# Side-chain swaps in a minibinder for a type III secretion chaperone

A leucine projects from a helix of this Burkholderiales type III secretion system chaperone, within a nonpolar patch bordered by arginines and acidic residues. That patch was the target site for a 73-residue minibinder.

Target sequence: MPSSPRPAPLLEHVDTLLKALTDSRRGSTVLRVNDTRVLLRPRDNEPKLVMQAHICALPRHSGPRASLCEALLMGNTRLGDSDRLGIEPTENAAVYQRVVDIELDADALGQEVWDLIDAAEQFRHGLGRD

Starting binder sequence: FFTNDADDYGPESPEDEIENARLIKLILSELKEDFSPDELEVFEELFKKFSTKKLRKMLKAARDFREVYLENR

Predicted structure:
């Protein structure tokens, strides 16, 4: 059995992940893991699950906003085909999106969620270096 | 995510300048729904510094950026 690098708190919440998986197949749901919001929802007409991790709110001022969005564009030049950086317009926030197979079991979903959060945190950390 | 590549900068020829201008227009067209004219002007000045190779990657990156926006609209 492959060992998981996931922190112990996520492993202790398997039932929560199973509920989130079930809910995401019926519509969108939101998880909060280590203070990171993760949106899960099915993609219409495809056996895919869209996962989005919150990175940060977009600045109000055009200069810093443009700088952040340049960093998102630069990040997209380095990501694989399943990963995208962009904007969630309702909350005016930068997000890290990953699209995965909806047929994941709970363990695989947990691993994908952790990988997504880690990627979002790495990106957010890089932004803080200004 | 934040490393700069030496290949990322500068047009090499007059033909590159023409192609770069075309690519920049396409990239800005992908981004216009998300940004004000003032912000797009900042992006345009930045993109003018990039090589043709980087701008082609940036066009794909802008389409990916727009896809996230469309997923959430």
């Amino acid at each position: 059995m492959p060992s998981s690098p996931r922190p112990a708190p996520l492993l202790e919440h398997v039932d929560t992940l199973l509920k989130a998986l079930t809910d995401s197949r019926r519509g969108s749901t939101v998880l909060r893991v280590n203070d990171t919001r993760v949106l899960l929802r099915p993609r219409d007409n495809e056996p895919k699950l869209v996962m989005q991790a919150h990175i940060c709110a977009l600045p109000r001022h055009s200069g810093p906003r443009a700088s952040l969005c340049e960093a998102l564009l630069m990040g997209n030049t380095r990501l694989g085909d399943s990963d995208r950086l962009g904007i969630e317009p309702t909350e005016n926030a930068a997000v890290y999106q990953r699209v995965v197979d909806i047929e994941l079991d709970a363990d695989a979903l947990g691993q994908e969620v952790w990988d997504l959060i880690d990627a979002a945190e790495q990106f957010r950390h890089g932004l803080g270096r200004d | 995510f934040f490393t700069n590549d030496a290949d990322d900068y500068g047009p090499e020829s007059p033909e590159d300048e023409i192609e770069n201008a075309r690519l920049i227009k396409l990239i800005l067209s992908e981004l216009k729904e998300d940004f004000s004219p003032d912000e797009l002007e900042v992006f345009e000045e930045l993109f003018k510094k990039f090589s043709t190779k980087k701008l082609r990657k940036m066009l794909k990156a802008a389409r990916d950026f727009r896809e996230v926006y469309l997923e959430n609209r």

All structures and binding outcomes described here were computed, not measured. Each mutant was made from and compared with the parent sequence, meaning the best design up to that point. Swapped residues always belonged to the binder.

## E39->D/F65->H

In binder helix 2, E39 touched target S62 and formed a salt bridge with R65. In helix 3, F65 lay against target C69, L72, L73, G86 and I87. With these swaps made, the parent sequence was predicted to be by far the better binder.

The pose shifted. D39 kept the salt bridge, but H65 left the nonpolar patch for target R84 and the L85 backbone. Histidine was probably too polar for that patch, although its effect was not isolated.

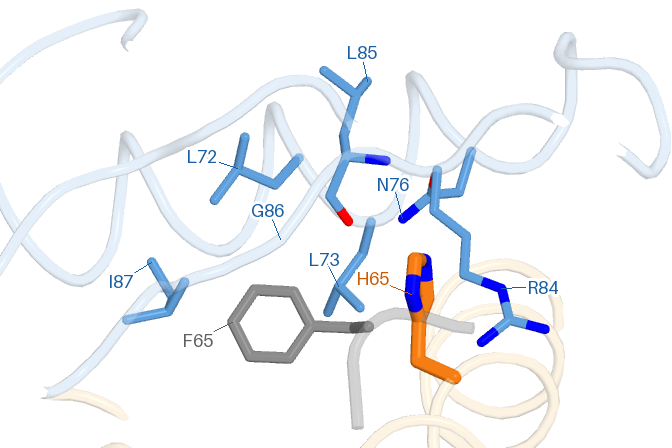
F65->H, with the old side chain gray, the new one orange, and target residues including L72, L73, R84 and L85 blue. Each close-up shows one of several predicted models, with close polar atoms joined by dashes; some don't hold up in repeat predictions, and the text doesn't count them.

## F2->T/A61->M

F2, in the binder's N-terminal loop, contacted target A71, F123, G126 and L127. A61, in helix 3, sat against target L73 and N76, with a backbone hydrogen bond to the latter. Set against the parent sequence, this mutant was a far weaker predicted binder.

It could not be placed reliably on the target. Loss of an aromatic contact and crowding at position 61 were both plausible causes.

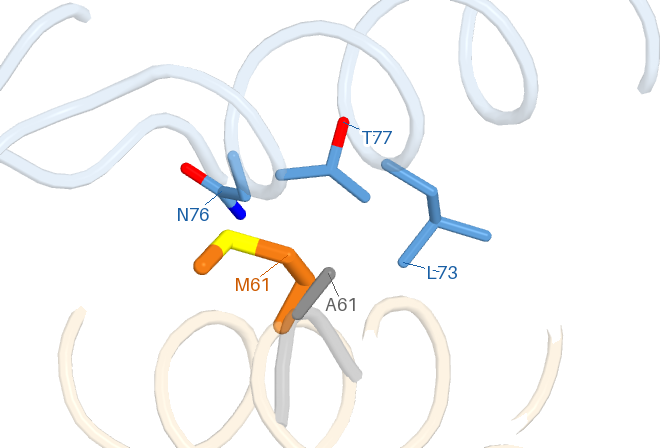
A61->M overlaid on the parent pose, beside target L73, N76 and T77.

## A61->Q/E67->Y

A61 faced target L73 and N76, while E67, further along helix 3, rested on target R84. The mutant was predicted to lose much of its affinity.

No dependable pose emerged. Glutamine, like methionine, may have been too long for the alanine's space, though the tyrosine could have contributed.

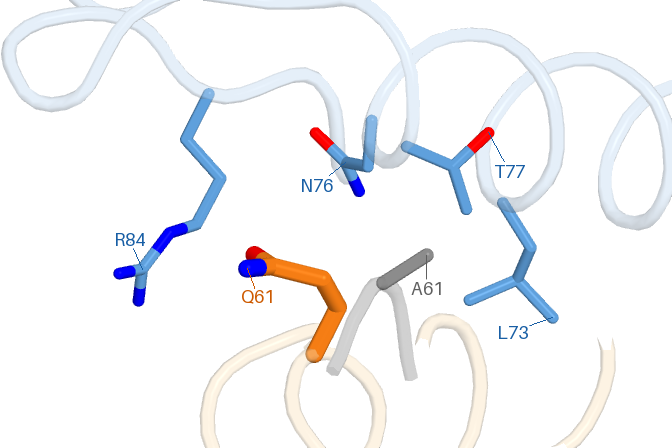
A61->Q with target L73, N76, T77 and R84.

## F1->M/F47->L

The terminal F1 touched target G75 and F123, and F47 in helix 2 grazed target L73. The prediction classed this pair as strongly affinity-reducing.

The binder's placement was uncertain, so contacts offered no explanation. The lost rings might have supported either the interface or the binder's own fold.

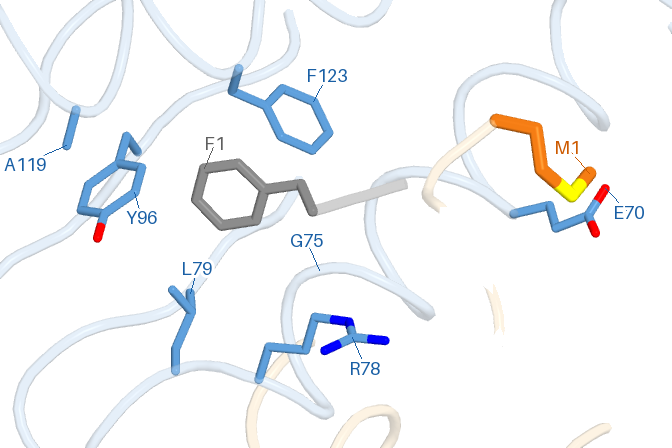
F1->M overlaid on the parent pose, near target G75, R78 and F123.

## T3->E/D64->N

Loop residue T3 made a backbone hydrogen bond to target R78, and D64 in helix 3 formed a salt bridge with target R84. Following the swaps, the complex showed severely impaired predicted binding.

No trustworthy pose was obtained. Neutralizing the partner of target R84 was a possible cause, inseparable here from the loop change.

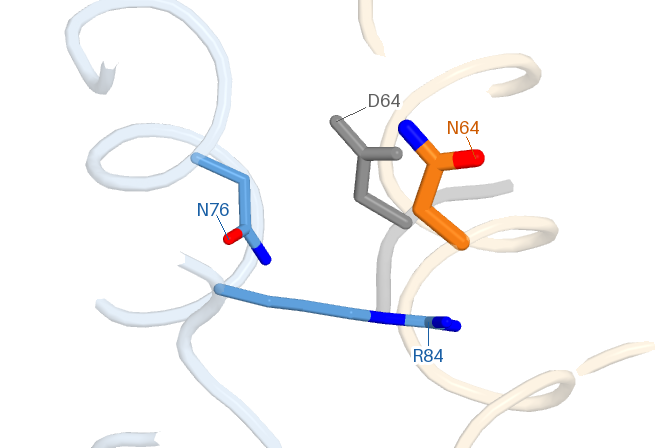
D64->N with target N76 and R84.

## V42->Y/F65->M

V42 in helix 2 touched target A66, and F65 covered the patch around target L73. The computed outcome was a gain in binding, and this mutant became the parent sequence.

Y42 kept the contact with target A66 and added a hydrogen bond to E70. M65 reached only target L72 and L73, while binder D34 picked up target R65 and I87. The tyrosine's longer, polar reach may have outweighed the reduced coverage at position 65.

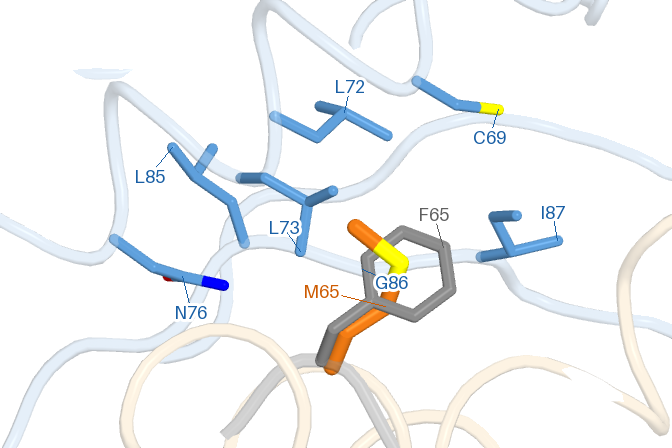
F65->M with target C69, L72, L73 and I87.

## E39->Q/K60->N

E39 now hydrogen-bonded to target S62 as well as pairing with R65, and K60 in helix 3 just brushed target D81. After these swaps, the parent sequence remained much the better predicted binder.

Q39 still touched target R65 but made neither polar bond, and N60 had no lasting contact. Weaker charge complementarity was a reasonable, unproven explanation.

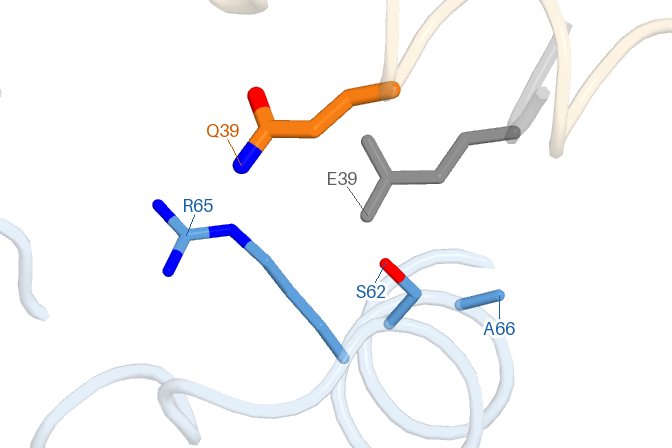
E39->Q with target S62, R65 and A66.

## E39->S/V68->M

E39 engaged target S62 and R65, while V68 in helix 3 lay on target strand residues R84, G86 and Q97. Compared with the parent sequence, the mutant was modelled as a roughly equivalent binder, and it was not carried forward.

S39 gave up the salt bridge. M68 kept the valine's contacts and added target L85, and binder D8 paired with target R78. Either such gains offset the loss, or the bridge at position 39 mattered little.

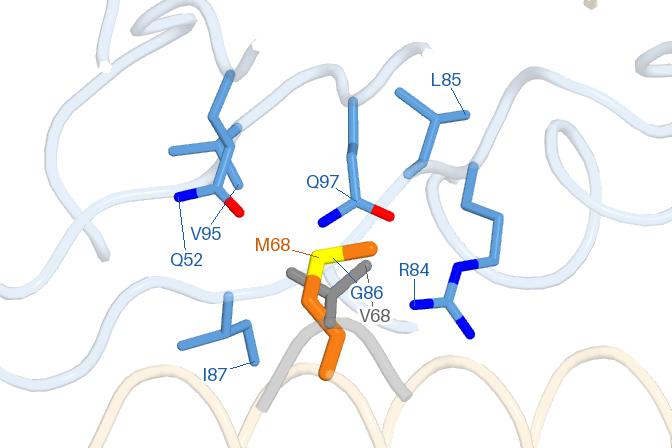
V68->M with target R84, L85, G86 and Q97.

## F1->I/D34->K

In this parent, F1 made a backbone hydrogen bond to target R78. D34, in helix 1, made one to target R65 and touched I87. The mutant was expected to suffer a large loss of affinity.

The binder adopted a different pose, with I1 disengaged and K34 against target N76 and R84. A positive charge near target R65 may have disfavored the earlier arrangement, as might removal of the terminal ring.

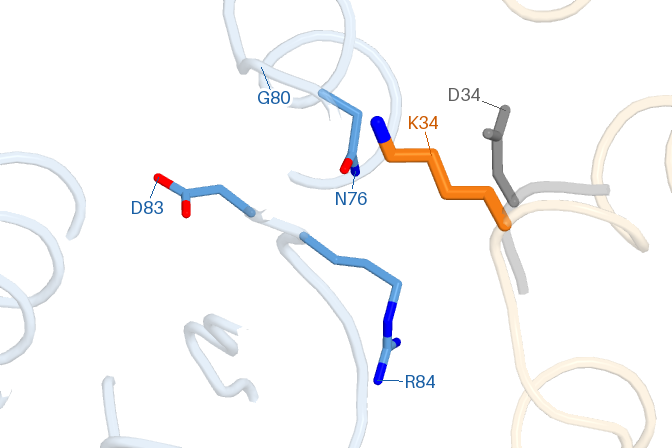
D34->K with the parent binder overlaid on the mutant's pose, near target N76, D83 and R84.

## N4->E/M65->F

Loop residue N4 had no persistent target contact, and M65 touched target L72 and L73. The pair was computed to be strongly affinity-reducing.

The mutant had no well-defined pose. Because phenylalanine had fitted position 65 in the starting binder, suspicion fell on the added charge in an already acidic loop.

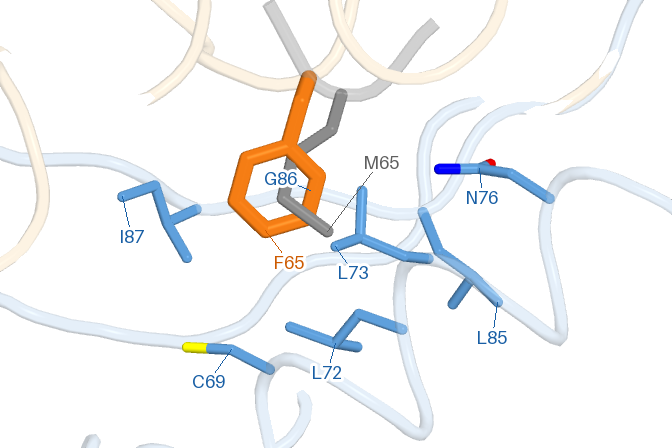
M65->F with target C69, L72, L73 and I87.

## S36->G/M65->F

S36, in the loop before helix 2, skimmed target S62, while M65 lay on target L72 and L73. Following these swaps, the complex showed improved predicted binding, and the mutant became the parent sequence.

G36 made no stable contact, but F65 again spanned target C69, L72, L73, G86 and I87. Binder Y42 settled against target E70, and binder F43 reached target L73. The ring probably filled the patch better, and glycine may have let helix 2 adjust.

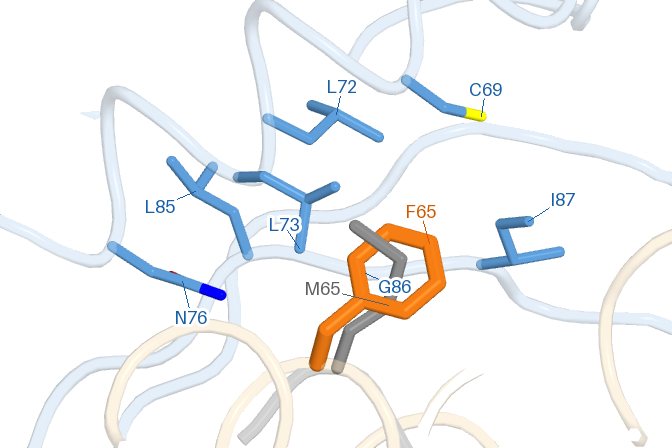
M65->F with target C69, L72, L73, G86 and I87.

## E39->D/N72->Y

E39 touched target S62 and A66 and paired with R65. N72, at the end of helix 3, hydrogen-bonded to target Q52 and touched E88. The predicted outcome was a large loss of binding.

D39 kept only the salt bridge. Y72 contacted target L39 and E88 but lacked the bond to Q52. Either the shorter acid or the missing hydrogen bond could have been responsible.

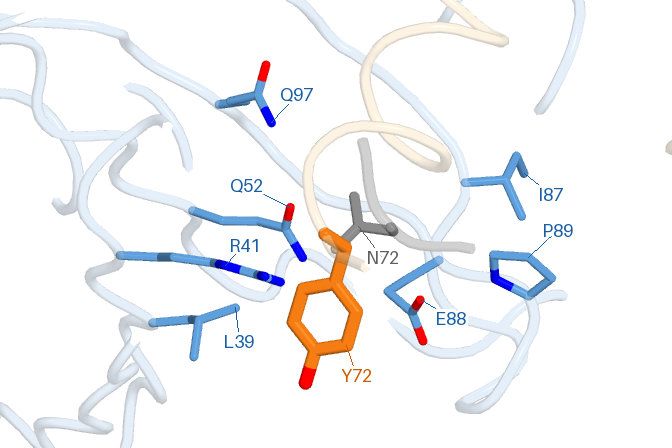
N72->Y with target L39, Q52 and E88.

## F2->W/L46->Y

F2 rested on target F123, and L46 in helix 2 on target E70. With both enlarged, the parent sequence was expected to be the better binder by a wide margin.

W2 added target M74, G75 and R78, and Y46 stayed on target E70. However, binder F43 and M58 both lost target L73, suggesting that bulk at the edge disturbed packing at the center.

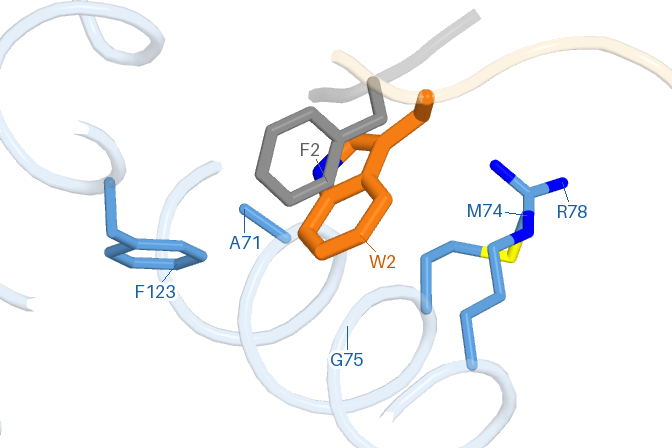
F2->W with target M74, G75, R78 and F123.

## F43->M/Y69->A

F43 in helix 2 contacted target A66, E70 and L73, and Y69 in helix 3 leaned on target P89. Set against the parent sequence, this mutant was a weaker predicted binder.

M43 touched target A66 and C69 but not E70 or L73, while A69 still reached target P89. Giving up both aromatic surfaces probably loosened the packing.

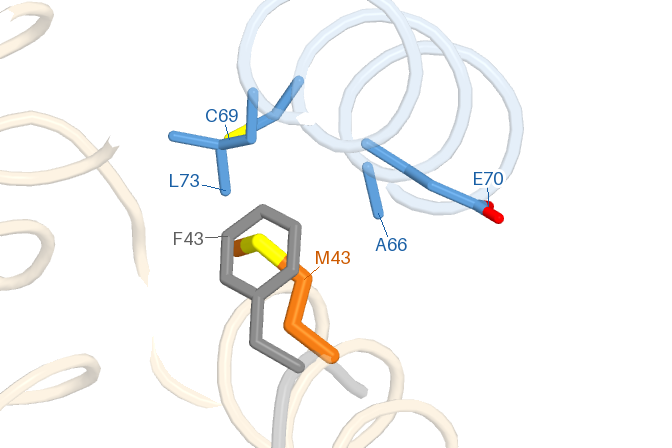
F43->M with target A66, C69, E70 and L73.

## N4->I/A61->L

N4 made slight contact with target M74, and A61 sat against target N76 and T77. The mutant was predicted to lose affinity sharply.

Its position on the target was unresolved. Crowding at position 61 again fitted the result, although the loop swap could not be excluded.

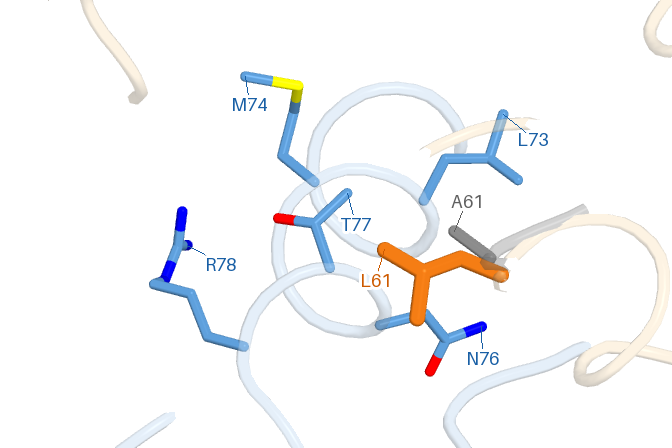
A61->L overlaid on the parent pose, beside target L73, N76 and T77.

## F43->Y/A61->V

F43 lay across target A66, E70 and L73, and A61 held its backbone hydrogen bond to target N76. The prediction marked these swaps as strongly affinity-reducing.

No reliable complex was modelled. Even valine may have been too large at position 61, or the new hydroxyl may have been buried without a partner.

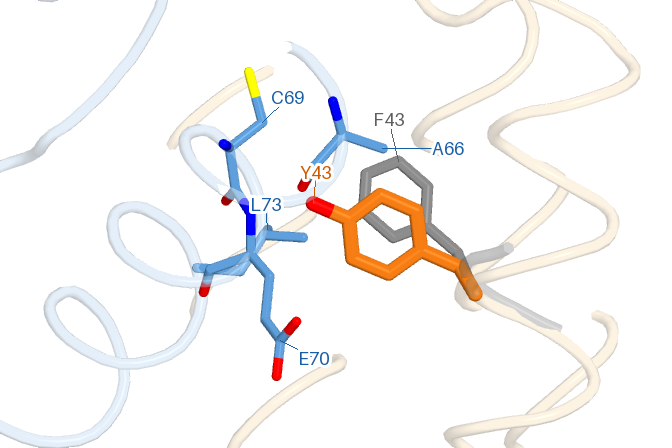
F43->Y overlaid on the parent pose, beside target A66, C69, E70 and L73.

## The resulting binder and the target's preferences

The best design was the S36->G/M65->F mutant. Since position 65 had returned to phenylalanine, it differed from the start only by S36->G/V42->Y, yet was predicted to bind far better.

Final binder sequence: FFTNDADDYGPESPEDEIENARLIKLILSELKEDFGPDELEYFEELFKKFSTKKLRKMLKAARDFREVYLENR

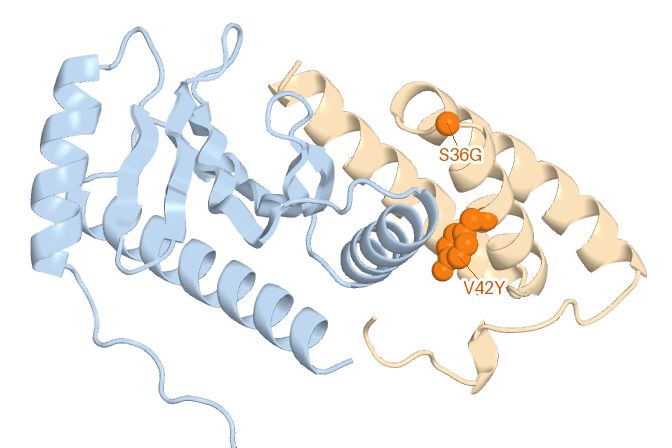
The final complex, with the target pale blue, the binder pale orange, and the changed positions, G36 and Y42, as orange spheres.

The predictions favored a nonpolar center, with binder L31, F43, M58 and F65 around target L73, and binder F35 on target C69 and I87. They also favored a tyrosine at position 42 reaching target E70, together with glycine in the preceding loop.

Around that center, the favored design answered charge with charge. Binder E39, D64 and E71 met target R65, R84 and the R41 and R43 pair respectively, and binder K60 met target D81. Binder N72 hydrogen-bonded to target Q52. The acid at position 39 appeared dispensable in one setting, when serine there accompanied methionine at position 68.

Because swaps came in pairs, warnings about single positions remained inferences. The most consistent was to keep binder position 61 small, since every mutant that enlarged the alanine fared far worse. The predictions also disfavored mutants that put histidine at position 65, shortened E39 to aspartate, neutralized D64, or replaced the phenylalanines at positions 1, 2 and 43.